Designing a minibinder against 2-amino-thiazoline-4-carboxylic acid hydrolase

The target, from a Rhodospirillaceae bacterium: MAKGNSTQFERFKAQMAVLVPLVRRLREEFGEAKADALVGEVLDAEARTQGERLAAAGRVNRESIWRGAEVFAAGGAMEFETVSESESEFGFDVRRCSYAEHMEKIGATDLGPLLACGADAPTAEGMGIAFERRQTLITGGSCCDFRYRVDSN

The starting binder: SDSEEVTAYMTKIAFQIIYAVLKDRAPDGKVSPADKKTVKELQDMGPEAFKSPTFQEFVRRIRERARAAAQ

Computed backbone of the complex, before any changes:
């Protein structure tokens, strides 16, 4: 369950109601590249902090990461299938994503990579694990193919 | 409550972005006391800040700084 009474997707919709107009206005004032860089820097830093918090809590393993995907999927917001080579090499494929659909619905598909999908890589960086995703639904891919590798070093 | 928690999170991220803008436009990379006051006024408004006259004035001032720097 999402924290409080709202699902993660409901929280995301509320966030986009604020962030989309803000980023649009910044793009008007500074140009797309500069505005997106300033916004991205903030979002990446927040995501890395969240990843560090997860690592400090011992939540950097296959079960915890799949449980995180379940949190994001609450209320049917994502349809995904897990994949796993081992406890240290695993991931999931998202075949349908309400987050991407919402960005399209509000006319903000172009902001999807920055605002909807941009946190995933920095979060993994904060967790200290390898992450790869070759395609996303928001950019026209057939799925979002999340892949993680947790080094046992 | 849940509504208050969502509002607080939205406010945090949005104002971190505003702070990054102010730093980018500061000649020494430091946000001035006047700009910090503006951020506080916007924070006190919560989610409605981005529809407010205060926000419109903030954008106008940043635009003016960019034009002045270009001349």
């Amino acid at each position: 369950m999402a924290k409080g009474n709202s699902t993660q997707f409901e929280r995301f919709k509320a966030q986009m109601a604020v962030l989309v107009p803000l980023v649009r206005r910044l793009r008007e004032e500074f140009g797309e590249a500069k505005a997106d860089a300033l916004v991205g820097e903030v979002l990446d830093a927040e995501a890395r902090t969240q990843g560090e918090r997860l690592a400090a809590a011992g939540r950097v393993n296959r079960e915890s990461i799949w449980r995180g995907a379940e949190v994001f999927a609450a209320g049917g917001a994502m349809e995904f299938e897990t994949v796993s080579e081992s406890e240290s090499e695993f991931g999931f494929d998202v075949r349908r994503c309400s987050y991407a659909e919402h960005m399209e619905k509000i006319g903000a598909t172009d902001l999807g990579p920055l605002l909807a999908c941009g946190a995933d890589a920095p979060t993994a960086e904060g967790m200290g694990i390898a992450f790869e995703r070759r395609q996303t639904l928001i950019t026209g891919g057939s799925c979002c193919d999340f892949r993680y590798r947790v080094d046992s070093n | 409550s849940d509504s208050e928690e969502v509002t607080a999170y939205m406010t945090k991220i949005a104002f971190q972005i505003i702070y990054a803008v102010l730093k980018d436009r500061a000649p020494d990379g430091k946000v001035s006391p006047a700009d910090k006051k503006t951020v506080k006024e916007l924070q006190d408004m919560g989610p409605e800040a981005f529809k407010s006259p205060t926000f419109q004035e903030f954008v106008r001032r940043i635009r003016e700084r960019a034009r002045a720097a270009a001349q």

All structures and binding effects described here are predictions, not measurements.

1. V59L changes a valine in binder helix 4 that rests against target R25 and E29. The mutant is thought to be far better able to bind, and becomes the best design so far. Leucine keeps the same partners, so its longer reach probably gives a snugger fit against their nonpolar stems.

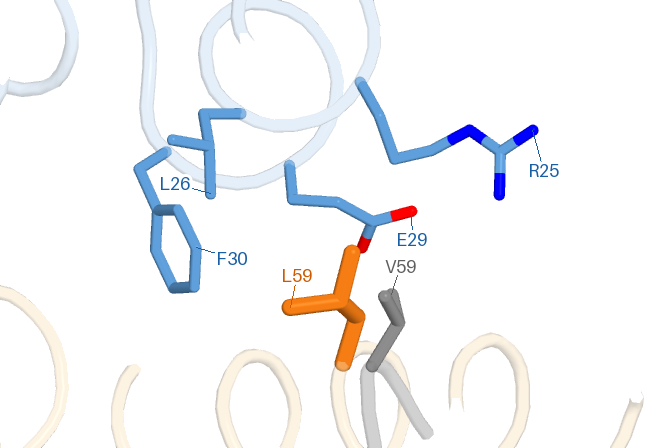
V59L beside target R25, L26, E29 and F30, with the old side chain gray, the new one orange and target residues blue. These views use one predicted model apiece and draw its polar contacts as dashes; the text goes by what most predictions agree on, which may be fewer bonds.

2. I13N+I17F alters helix 1, where I13 lies against target E46 and I17 against target L22, V39 and V42. The predicted verdict is strongly destabilizing for binding, and the pair is dropped. The mutant cannot be placed reliably on the target. Asparagine may remove useful nonpolar surface, or phenylalanine may crowd a site suited to isoleucine.

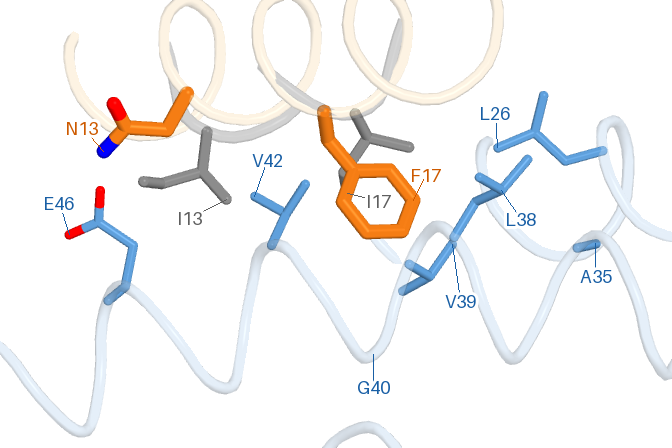
I13N+I17F, overlaid on the earlier design's pose, near target L38, V39, V42 and E46.

3. V6Q+F50L replaces a helix 1 valine touching target R11 and A14 and a helix 3 phenylalanine grazing target V18. The binder ends up with weaker predicted binding, so neither substitution stays. L50 meets target V18 and L22, but Q6 retains only target R11, and binder D2 loses contact with target S6. Weaker packing near the binder's N-terminus may be responsible.

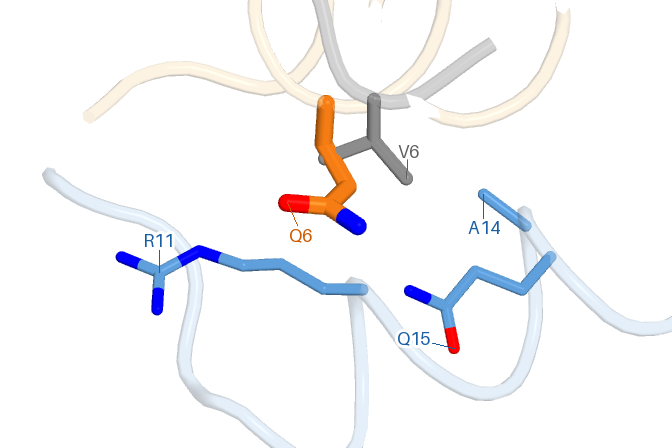
V6Q with target R11, A14 and Q15.

4. L59V+I62D changes two helix 4 residues: L59, against target R25 and E29, and I62, against target F30. In predicted binding, this is a large step backward from the best design so far. V59 touches only target R25, while D62 gives up F30 and brings a negative charge near target E29. Undoing the first gain probably hurts, and repulsion may add to the cost.

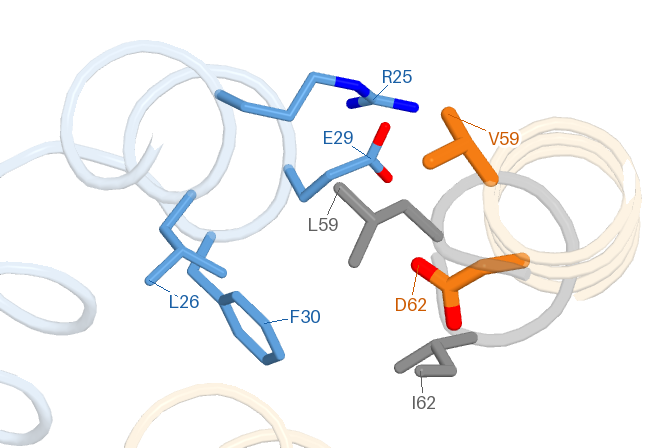
L59V+I62D with target R25, L26, E29 and F30.

5. T11S trims a helix 1 threonine that only brushes target V18. The mutant is expected to bind about as well, and is not adopted. Serine makes no lasting contact, and binder D2 loses its salt bridge to target R11. Neither the threonine's methyl group nor that bridge appears essential here.

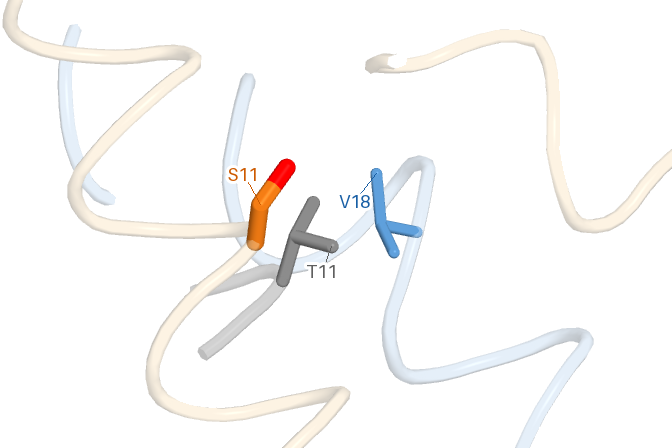
T11S with target V18.

6. S3L+Q56K replaces a helix 1 serine skimming target A14 and a helix 4 glutamine skimming target R25. The change is computed to be strongly stabilizing for binding, and both substitutions carry forward. L3 nestles against target S6, E10 and R11, K56 lies along target R25 despite their like charges, and binder I18 now meets target L22. Added packing plausibly outweighs the repulsion, though neither substitution can be credited alone.

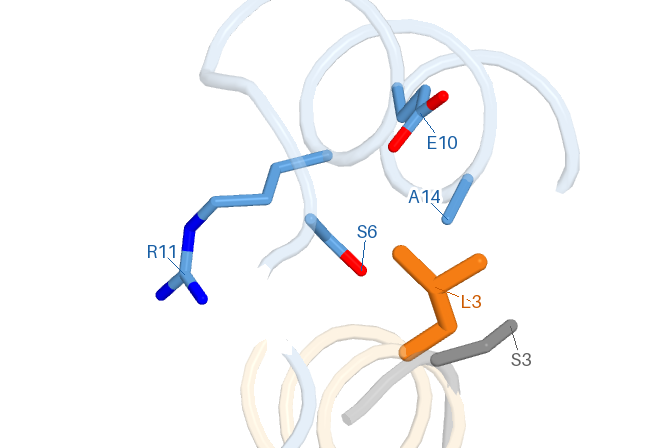
S3L with target S6, E10, R11 and A14.

7. T11V+I62V changes the threonine at the edge of target V18 and the isoleucine against target F30. Predicted binding ends up about where it was, and the best design so far stands. V11 makes fuller contact with target V18, and V62 still reaches F30. Position 62 seems to tolerate a smaller nonpolar residue, although opposing effects could be canceling.

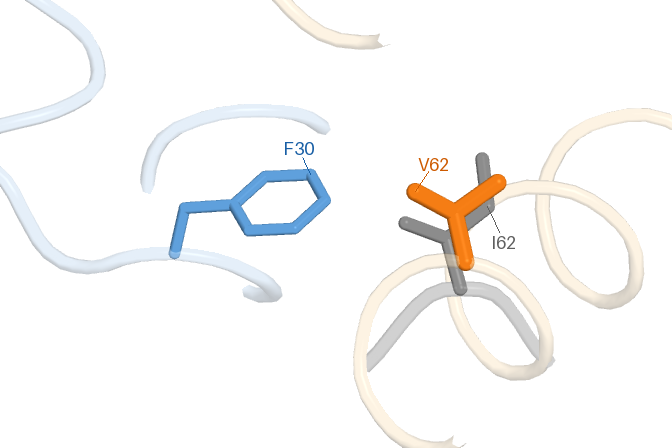
I62V with target F30.

8. T11V+K56R again replaces the threonine near target V18, along with the lysine lying against target R25. In modelled binding it is neither a gain nor a loss, and is set aside. V11 again meets target V18, while R56 stays near the positive charge of R25 without packing against it. Added contact at position 11 once more brings no evident benefit.

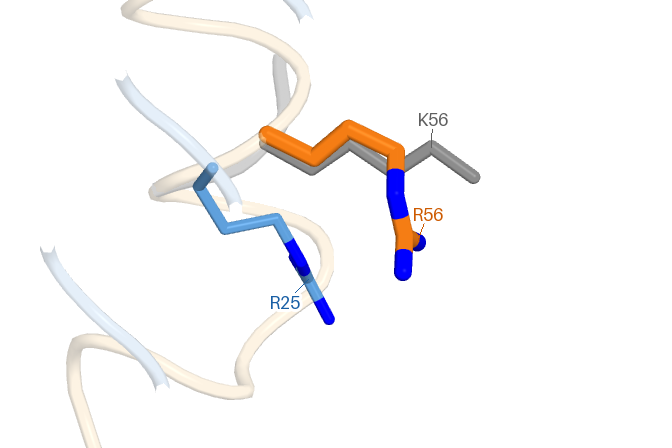
K56R with target R25.

9. V6R+R60A replaces the valine now touching target R11 and Q15 and a helix 4 arginine marginally near target E29. The mutant is thought to be less able to bind, and is discarded. R6 keeps target R11 but loses Q15, and A60 remains peripheral. As with glutamine, a long polar residue may fit position 6 poorly, but removing R60 could also weaken attraction to target E29.

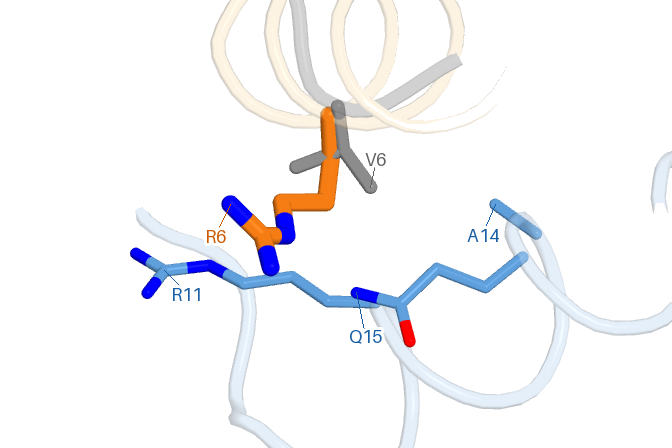
V6R with target R11, A14 and Q15.

10. I18R+F55Q changes I18 in helix 1, which touches target L22, and F55 in helix 4, which touches target L22 and R25. The prediction is strongly destabilizing for binding, so the pair is rejected. Neither new residue holds a contact, and binder L3, V6 and Y9 each lose a partner. Removing nonpolar cover from target L22 likely loosens the wider interface.

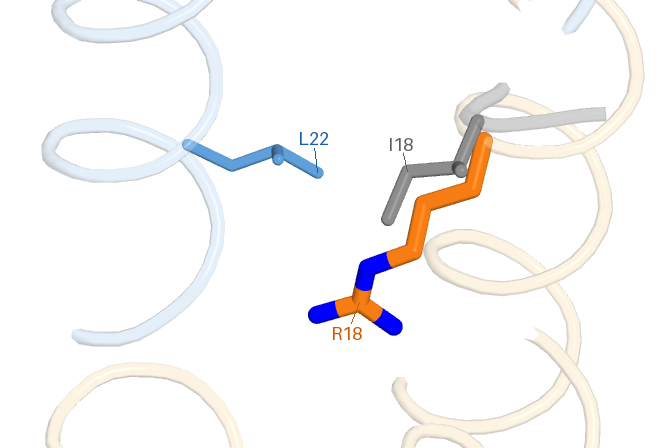
I18R with target L22.

11. F55R changes only the phenylalanine against target L22 and R25. The binder ends up binding far worse in the prediction, and F55 stays. Arginine finds no stable partner, and binder V21 and K51 lose target L26 and P21, respectively. This single substitution suggests that a positive side chain cannot replace the ring between a leucine and another arginine.

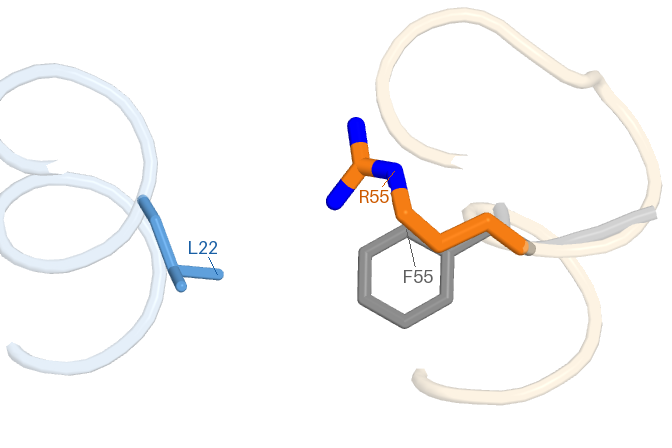
F55R with target L22, the earlier binder overlaid on the new pose.

12. F50Y adds a hydroxyl to the ring now resting on target V18 and L22. For predicted binding it is a step backward, and is not kept. Y50 retains both partners and adds target P21 and a backbone hydrogen bond with target R25, while binder V6 loses target Q15. These contacts do not readily explain the decline; burying a hydroxyl among nonpolar residues may be costly.

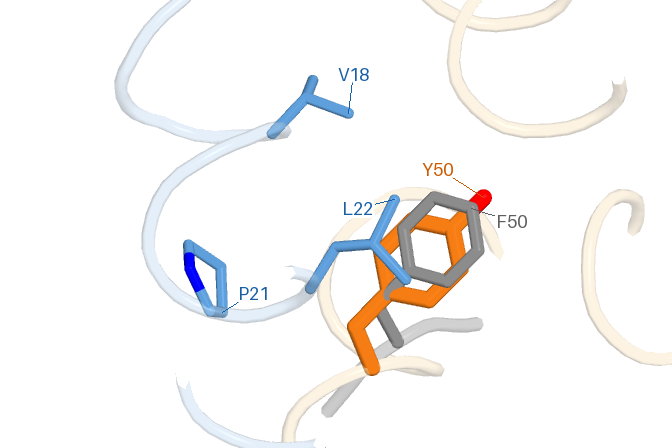
F50Y with target V18, P21 and L22.

13. E5Q+I18W alters two helix 1 residues: E5, which has no consistent target contact, and I18, which touches target L22. The mutant is expected to be less able to bind, and is dropped. Q5 stays clear of the target, while W18 spreads over target L22, R25 and L26. Binder V6, Y9 and V21 each lose a contact, so the bulky ring may be displacing helix 1.

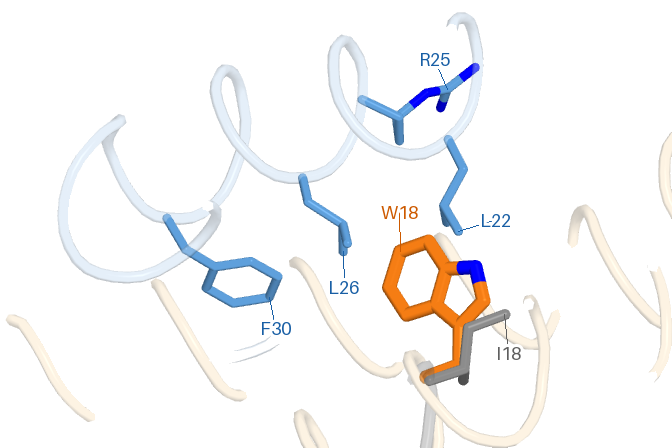
I18W with target L22, R25, L26 and F30.

14. T7Q+R25Q replaces two helix 1 residues: T7, lightly touching target A14 and V18, and the binder's own R25, against target F30. The computed verdict is stabilizing for binding, making this the best design so far. Q7 lies against target A14 and V18 and hydrogen-bonds to the A14 backbone. Q25 keeps target F30, which binder R63 now also touches. Glutamine's reach at position 7 is a plausible explanation, but its effect is not isolated.

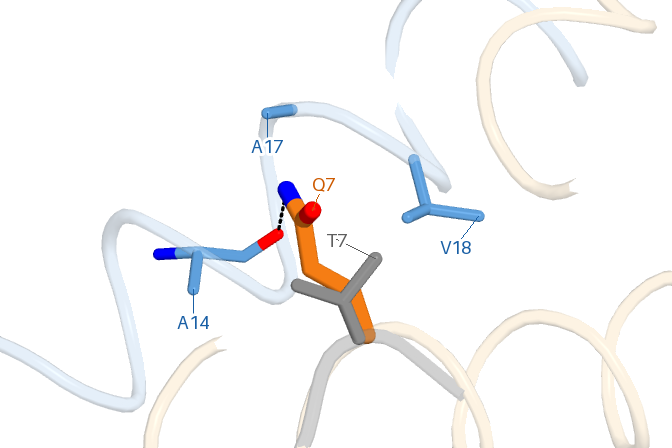
T7Q with target A14, A17 and V18.

15. L59K replaces a leucine that by now contacts target R25, L26, E29 and F30. The binder ends up with far weaker predicted binding, so leucine stays. Lysine settles on none of these partners, even the oppositely charged E29. The site appears to need nonpolar packing more than a positive charge.

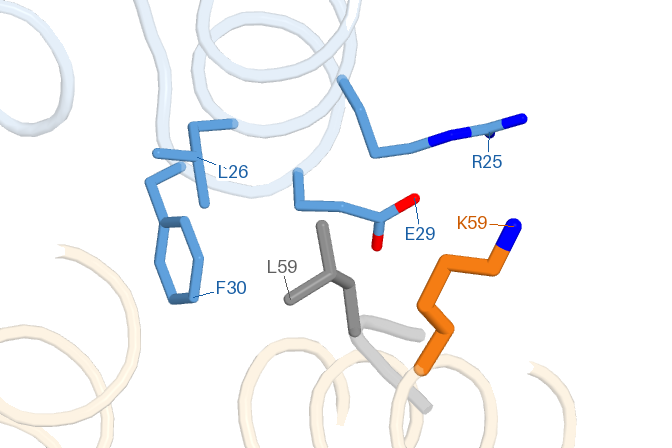
L59K with target R25, L26, E29 and F30.

16. R63E reverses the charge of a helix 4 residue that touches target F30 and forms a salt bridge with target E29. In predicted binding it is a large step backward, and R63 is retained. E63 still touches E29 but loses F30, and distant binder residues L3 and V6 lose contacts too. Turning attraction into repulsion is the likely cause.

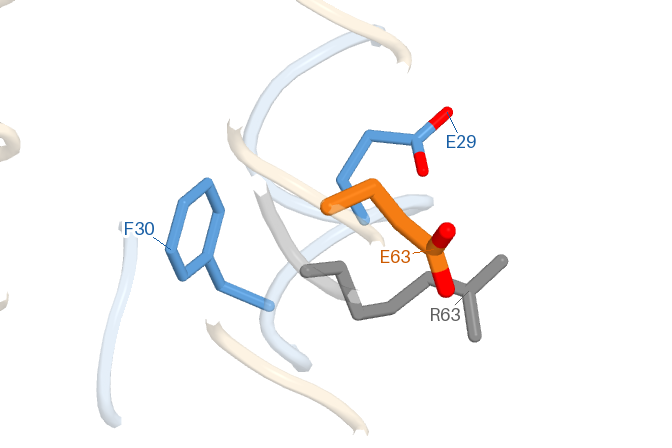
R63E with target E29 and F30.

17. Q7Y+L59N changes the glutamine bonded to the target A14 backbone and the leucine amid target R25, L26, E29 and F30. The mutant is thought to be much less able to bind, and is discarded. Y7 keeps target A14 and V18 without the hydrogen bond, and N59 makes no sustained contact. Given L59K, losing leucine could be enough to explain this, leaving tyrosine's effect uncertain.

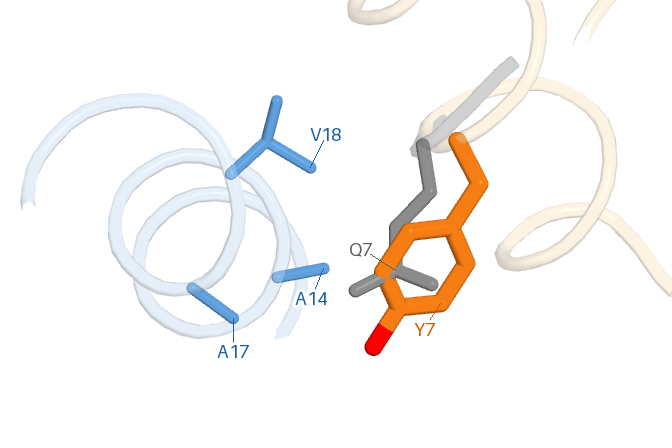
Q7Y with target A14, A17 and V18.

18. Y9W+L59Q replaces a helix 1 tyrosine that touches and hydrogen-bonds to target E46, plus the same leucine beside target L26 and F30. The change is modelled as strongly destabilizing for binding, and is rejected. The binder shifts position, W9 meets target Q15 and L19 instead, and Q59 holds no contact. Another polar residue at 59 probably hurts, though the lost tyrosine bond may contribute.

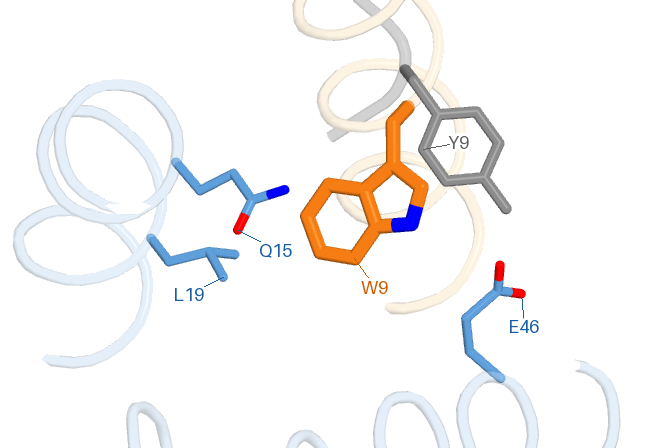
Y9W with target Q15, L19 and E46.

19. M10F+K56N changes a helix 1 methionine touching target Q15, V18 and L19 and the lysine along target R25. The binder ends up binding worse in the prediction, so neither is kept. N56 hydrogen-bonds to target R25, but F10 loses target V18, and binder Q7 loses its bond to target A14. A rigid ring may fit less well than flexible methionine, although losing lysine's packing could also matter.

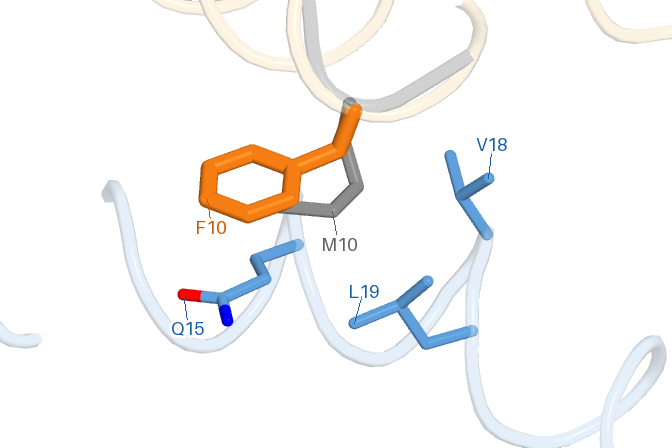
M10F with target Q15, V18 and L19.

The best design overall is mutant 14, which carries S3L+T7Q+R25Q+Q56K+V59L. Its interface is modelled with confidence, and it is predicted to bind far better than the starting binder.

Its sequence: SDLEEVQAYMTKIAFQIIYAVLKDQAPDGKVSPADKKTVKELQDMGPEAFKSPTFKEFLRRIRERARAAAQ

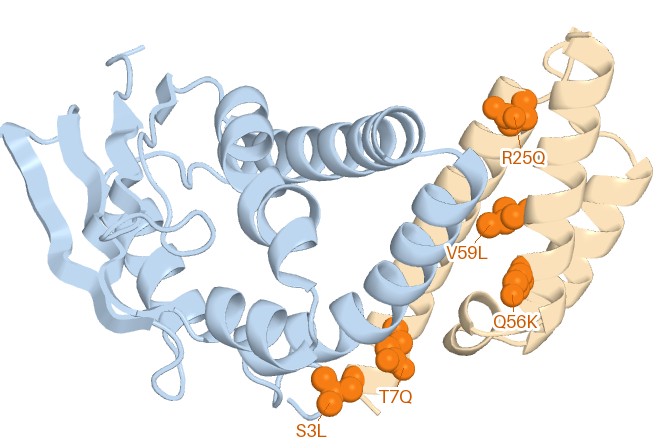
The final complex, with the target pale blue, the binder pale orange and side chains that differ from the start as orange spheres.

The predictions favor a binder that covers the target's nonpolar stretch from V18 through L22 and L26 to F30. Single substitutions give the clearest guidance: leucine at binder position 59, phenylalanine at 55, phenylalanine rather than tyrosine at 50, and arginine at 63 to pair with target E29.

Paired substitutions lend more tentative support to compact nonpolar residues at binder positions 6, 13, 17, 18 and 62, and to methionine at 10. Toward the edges, the favored design has L3 against target E10 and R11, Q7 reaching the target A14 backbone, Y9 bonded to target E46, Q25 against target F30 and K56 along target R25. Binder position 11 appears tolerant of small residues.

The predictions argue against polar or charged residues at binder positions 55 and 59, negative charge beside target E29 and, less certainly, bulky rings at binder positions 10, 17 and 18. Extra contacts at one position are no guarantee of better predicted binding, especially when others are lost elsewhere.